Side-chain replacements in a nanobody modelled against a DUF3788 family protein

A lysine on a helix of the target, a DUF3788 family protein from Bacillota, stood out at the binding site, where it hydrogen-bonded to the backbone of the nanobody's CDR3 loop. All structures and outcomes described here were predicted by computation, and none came from an assay.

Target sequence: MINFKKDRTIEPTDVNLSLFLGDSFSAYKTLRNKLSDFDVDLEWRFYKDGGWLAKVTRKRKTIFWGEPQDGHFNVAFHFNERTKQGVFELDIADELKQSFLEAAANGGKLTTLKIALYSENDLADIYQLIDYKKKAK

Starting nanobody sequence: QWQLVESGGGLVQAGGSLRLSCTASGFIKSVLATGWYRQTAGNEREWVAFIFKSGNILYADSVKGRFTISRDNAKNTVYLQMNSLKPEDTAVYYCAAIPEGRRSISWGQGTPVTVSS

This is the structural model for those sequences.
Amino acid sequence: MINFKKDRTIEPTDVNLSLFLGDSFSAYKTLRNKLSDFDVDLEWRFYKDGGWLAKVTRKRKTIFWGEPQDGHFNVAFHFNERTKQGVFELDIADELKQSFLEAAANGGKLTTLKIALYSENDLADIYQLIDYKKKAK
Amino acid sequence: QWQLVESGGGLVQAGGSLRLSCTASGFIKSVLATGWYRQTAGNEREWVAFIFKSGNILYADSVKGRFTISRDNAKNTVYLQMNSLKPEDTAVYYCAAIPEGRRSISWGQGTPVTVSS
Repeated sequence: MINFKKDRTIEPTDVNLSLFLGDSFSAYKTLRNKLSDFDVDLEWRFYKDGGWLAKVTRKRKTIFWGEPQDGHFNVAFHFNERTKQGVFELDIADELKQSFLEAAANGGKLTTLKIALYSENDLADIYQLIDYKKKAK
Repeated sequence: QWQLVESGGGLVQAGGSLRLSCTASGFIKSVLATGWYRQTAGNEREWVAFIFKSGNILYADSVKGRFTISRDNAKNTVYLQMNSLKPEDTAVYYCAAIPEGRRSISWGQGTPVTVSS
């Protein structure tokens, strides 16, 4: 039984990820392969409280976190008070802007935008957010 | 391009009420949501309430049950009814319009609200 949350020994290999993500694995793989075009690097790390997480960075700056879930891959971006307003100016799905408004209304210093990656159709918004996060200060 | 014109701020005693208005003038492009932020001295702006094009409404936890946002599409006006006001509601209130697509947020100039104890 695959449990990325609690078992360090169940490493996030392509085999284990394909079994866990199911139909969403092809979208994950497309995202992973695209990261070099953004000059960002993905590293899997095991955390006591979060299990296996993908940390995506550019020059020591965290761009997003990836979290494998049963049947999809969560992509999470964190924005501070200076950078969160620019998210609303992006050409991303209205549902994402609405969920980000909800997070911003109730959040502290950081506001998180989560995107559930099910298929390649979800990638266009993720790509815009990567580009914005790279440039935002 | 359009402008947001705010009104309704002022001085009120704790427990009192104010109604803010935000009227859009000029040529309006598609807007996803219109609402309010507020800002106290020395702090970042905080999100207060928004009404979406769809009619969906969001409130910050700190104002739920006390503030009501509404819209009059014929007048291009969004209202914020602020009841049971507390001194911590003291702030400059900014109207904001969140665009569809890739465009800048539109901001009003702000209207001060002071709630005295």

That lysine, Lys97, shared the target surface with acidic residues, including Glu89, Asp91 and Asp94, and with the hydrophobic Phe88 and Leu101. Each mutant of the binder was made from, and compared with, the best design so far, called the current lead.

P99R replaced the binder's Pro99, a CDR3 residue whose backbone hydrogen-bonded to target Lys97. The mutant's predicted affinity was far lower than that of the starting design. It could not be placed reliably on the target, possibly because the proline ring had held the loop in shape.

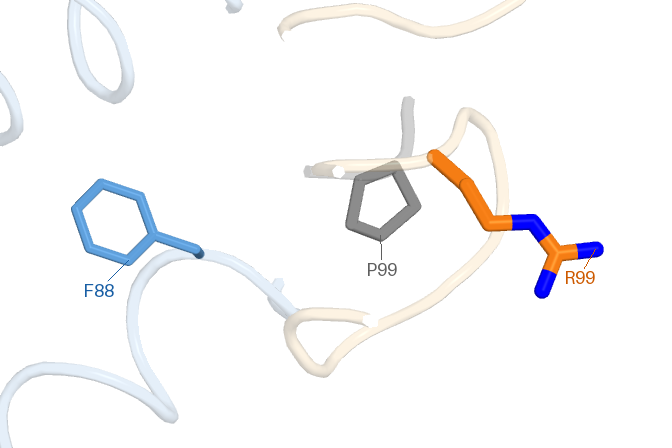
P99R is overlaid on the earlier pose near target Phe88, with the old side chain gray, the new one orange and target residues blue. Here and below, any dashes link polar atoms that lie close in one sampled model; the description keeps to bonds found in a majority of the models.

P99I+R102K changed the same proline together with CDR3 Arg102, which lay against target Asp91. With this pair, the modelled binder appeared to bind much less tightly. No dependable binding position emerged, and the effects of the two replacements could not be separated.

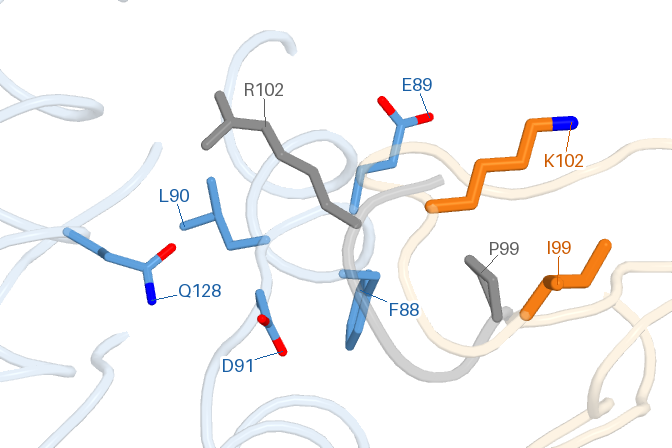
P99I+R102K is superimposed on the earlier pose beside target Phe88, Glu89 and Asp91.

I98T altered CDR3 Ile98, which rested on target Phe88. With threonine present, the binder's hold was predicted to loosen greatly. The arrangement of the complex was uncertain, but a smaller, polar side chain would plausibly cover the aromatic ring less well.

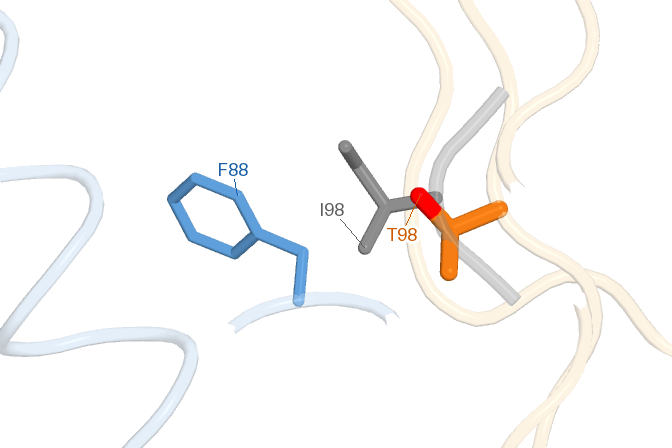
I98T is laid onto the earlier pose next to target Phe88.

R102K+S104R replaced CDR3 Arg102, which contacted target Asp91, and Ser104, which only grazed target Glu89. Predicted affinity improved, and this mutant became the current lead. Lys102 kept the Asp91 contact, while Arg104 lay against Glu89 and formed a salt bridge with it. The new charge pair was a plausible explanation, although neither replacement was tested alone.

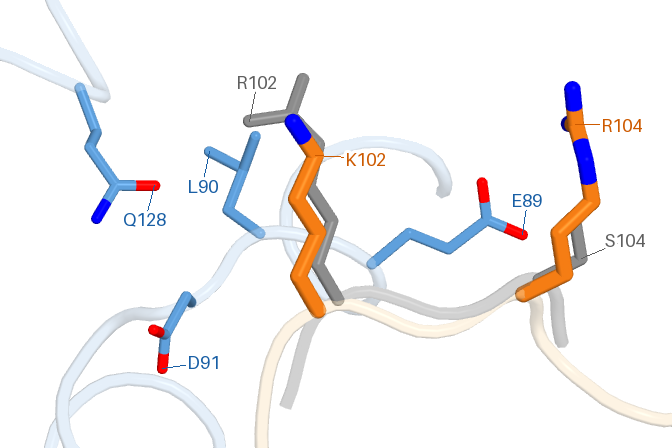
R102K+S104R is shown with target Glu89, Leu90 and Asp91.

L32Y+F50M changed CDR1 Leu32, which packed against target Asp94 and Lys97, and CDR2 Phe50, which touched target Leu101. Computed affinity was far lower than that of the current lead, and the model gave no trustworthy complex. Crowding by tyrosine, loss of the phenylalanine ring, or both may have been responsible.

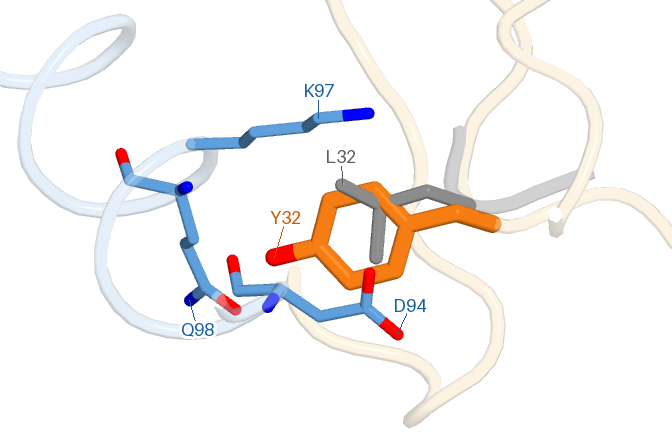
L32Y is overlaid on the earlier pose near target Asp94, Lys97 and Gln98.

L58Y replaced CDR2 Leu58, which sat against target Leu101 and Glu102. With it, the binder appeared in the prediction to bind less tightly. Tyr58 touched and hydrogen-bonded to Glu102 but no longer met Leu101, suggesting that the polar bond did not repay the lost hydrophobic contact.

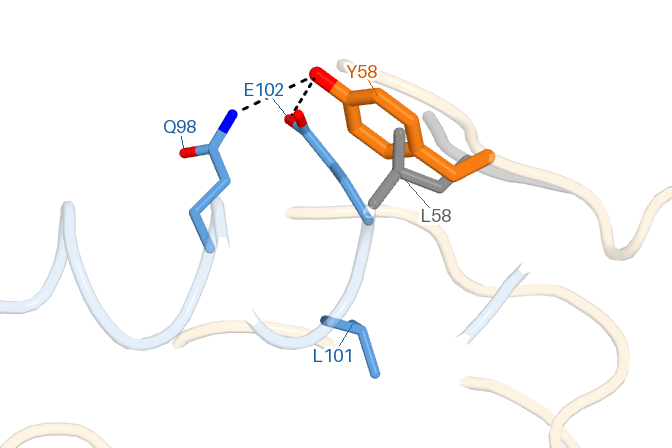
L58Y is shown with target Gln98, Leu101 and Glu102.

L32F+P99L altered the binder's Leu32, beside target Asp94 and Lys97, and its Pro99, whose backbone bonded to Lys97. With both present, the binder's hold was expected to loosen sharply. No reliable placement was found. Added bulk in CDR1 or lost rigidity in CDR3 could each have disturbed the fit around the lysine.

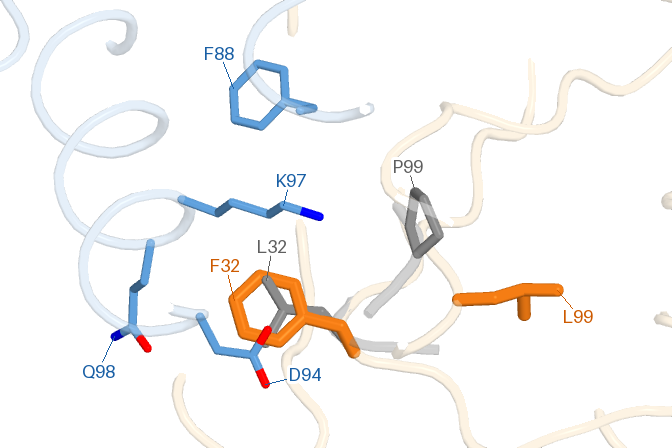
L32F+P99L is laid onto the earlier pose with target Phe88, Asp94 and Lys97.

R103G removed the side chain of CDR3 Arg103, whose main chain hydrogen-bonded to that of target Glu89. Computed affinity improved over the current lead, and the replacement was carried forward. Gly103 kept the same bond, so the contacts did not explain the gain. Glycine may have let the loop turn with less strain.

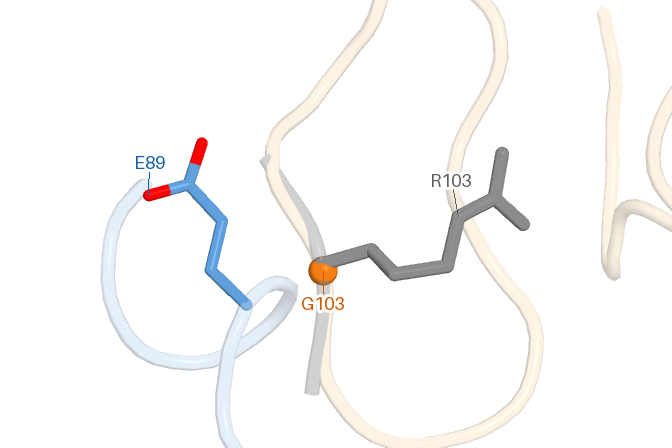
R103G is shown beside target Glu89.

G103Y put tyrosine in place of the binder's new Gly103, the backbone partner of target Glu89. This mutant's predicted affinity was far lower than the current lead's. Tyr103 lost the hydrogen bond and only brushed Glu89, which suggested that a bulky ring was hard to reconcile with the main-chain pairing.

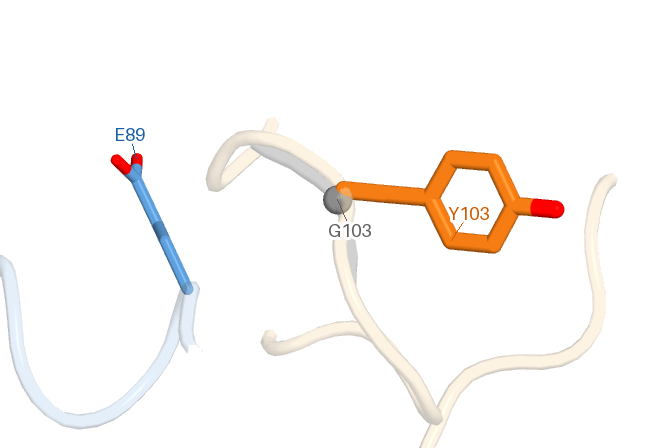
G103Y is shown beside target Glu89.

I105T replaced CDR3 Ile105, which packed against target Gln85 and Glu89 and bonded to the latter through its backbone. With threonine, the modelled binder appeared to bind far less tightly. Its position on the target was unresolved, but the larger nonpolar surface of isoleucine had probably helped seat this end of the loop.

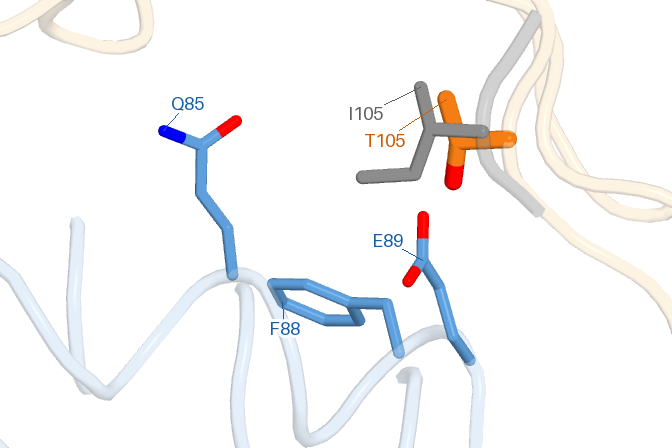
I105T is superimposed on the earlier pose with target Gln85, Phe88 and Glu89.

F52Y+N56T changed CDR2 at Phe52, which lay on target Gln98 and Leu101, and at Asn56, which scarcely reached Gln98. With this pair, the binder's hold was predicted to loosen greatly. Tyr52 kept its packing and added a hydrogen bond to the Gln98 backbone, but Thr56 made no lasting contact, and the binder's Leu58 left Leu101. That loss may have contributed, though neither replacement could be singled out.

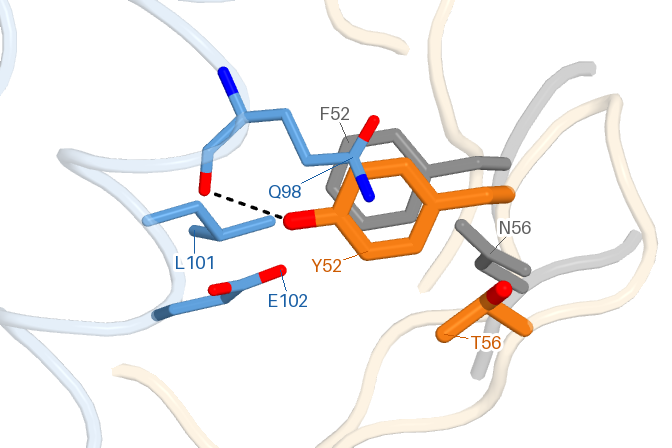
F52Y+N56T is shown with target Gln98, Leu101 and Glu102.

G101A added a methyl group to CDR3 Gly101, whose backbone hydrogen-bonded to target Lys97. Predicted affinity diminished relative to the current lead. Ala101 retained the bond, leaving the decline unexplained by contacts. The loop may have preferred a backbone shape more accessible to glycine.

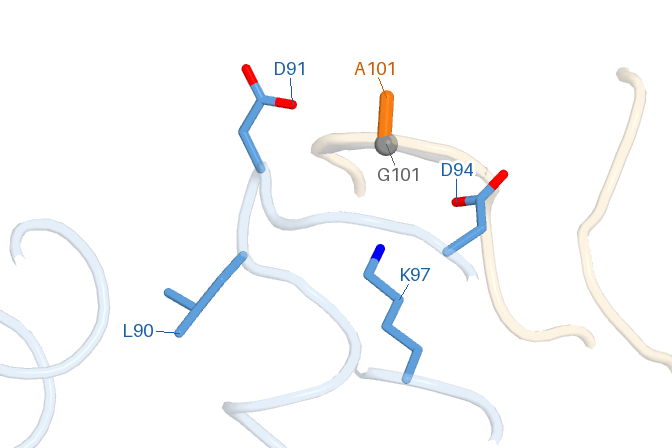
G101A is shown with target Asp91, Asp94 and Lys97.

L32R+K102R replaced the binder's Leu32, next to target Asp94 and Lys97, and returned its Lys102, on target Asp91, to arginine. The mutant had a far lower computed affinity than the current lead. No credible complex was obtained, and this comparison alone could not apportion the loss.

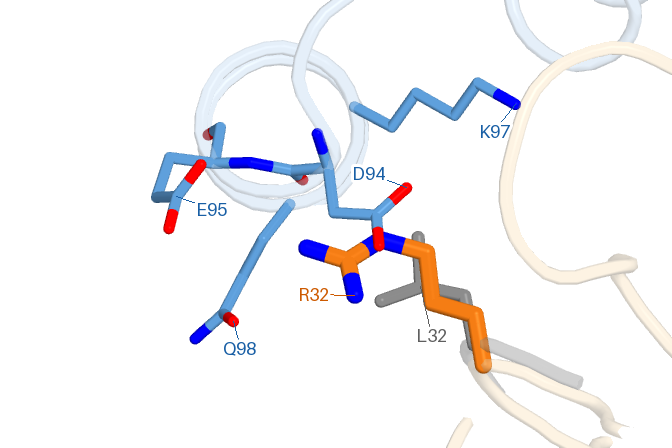
L32R is overlaid on the earlier pose near target Asp94, Glu95, Lys97 and Gln98.

L32R alone changed the same CDR1 leucine facing target Asp94 and Lys97. With it, the binder was predicted to bind far less tightly, again without a reliable placement. This replacement was thus sufficient for a large loss. Although arginine could in principle pair with Asp94, its length, or its charge near Lys97, probably did not suit the space.

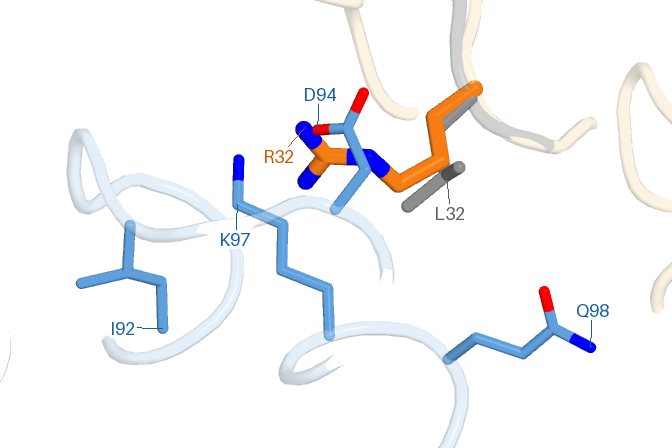
L32R is overlaid on the earlier pose near target Ile92, Asp94, Lys97 and Gln98.

E100R reversed the charge of CDR3 Glu100, which lay close to the likewise negative target Asp94. With arginine present, the binder's hold was predicted to tighten, and the mutant became the current lead. Arg100 packed against Asp94 and formed a salt bridge with it, so the gain likely came from turning repulsion into attraction.

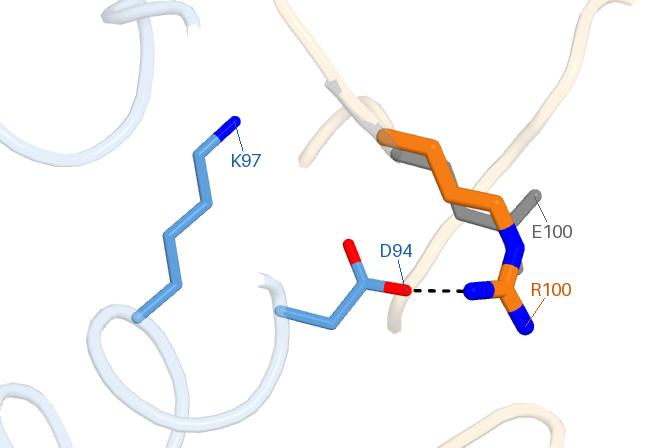
E100R is shown with target Asp94 and Lys97.

F52V shortened CDR2 Phe52, which covered target Gln98 and Leu101. Modelled affinity diminished against the current lead. Val52 reached only Gln98. Elsewhere, the binder's Ile98 gained contact with Leu101, but its framework Trp47 lost its packing and hydrogen bond with target Ala104, and its Asp61 parted from target Asn106. The smaller side chain may have let the binder shift.

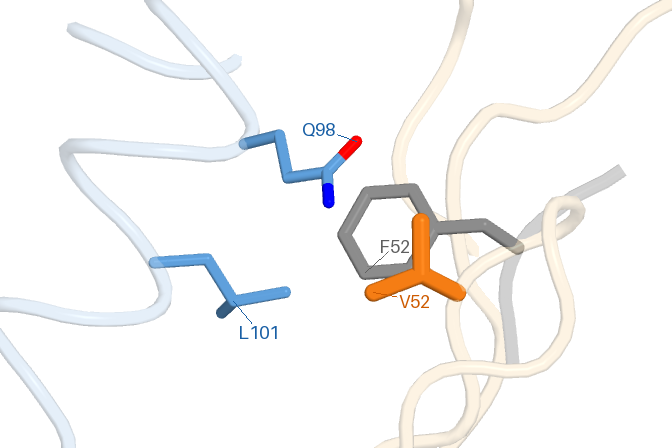
F52V is shown with target Gln98 and Leu101.

The best design overall carried E100R+R102K+R103G+S104R. It was predicted to bind far better than the starting nanobody, and its interface was modelled with confidence.

Final nanobody sequence: QWQLVESGGGLVQAGGSLRLSCTASGFIKSVLATGWYRQTAGNEREWVAFIFKSGNILYADSVKGRFTISRDNAKNTVYLQMNSLKPEDTAVYYCAAIPRGKGRISWGQGTPVTVSS

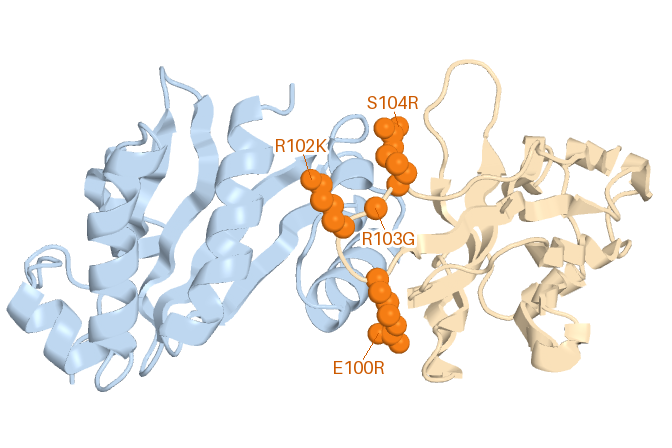
The whole final complex is shown with the target pale blue, the binder pale orange and the side chains that differ from the start as orange spheres.

Taken together, the predictions favored a binder whose CDR3 offered positive side chains to the target's acidic ones: Arg100 to Asp94 and, tested as a pair, Lys102 to Asp91 and Arg104 to Glu89. They also favored Pro99, Gly101 and Gly103, where the binder's backbone bonded to target Lys97 and Glu89 and loop shape seemed to matter. Hydrophobic side chains were preferred at the binder's Ile98 and Ile105, around target Phe88, and at its Phe52 and Leu58, which joined Trp47 and Phe50 around target Leu101. Leucine remained the choice at binder position 32, since every mutant with a larger residue there fared much worse. The predictions argued against an acidic side chain facing Asp94, threonine in place of either isoleucine, loss of the proline, added bulk at the two glycines, and giving up packing on Leu101, even in return for a hydrogen bond.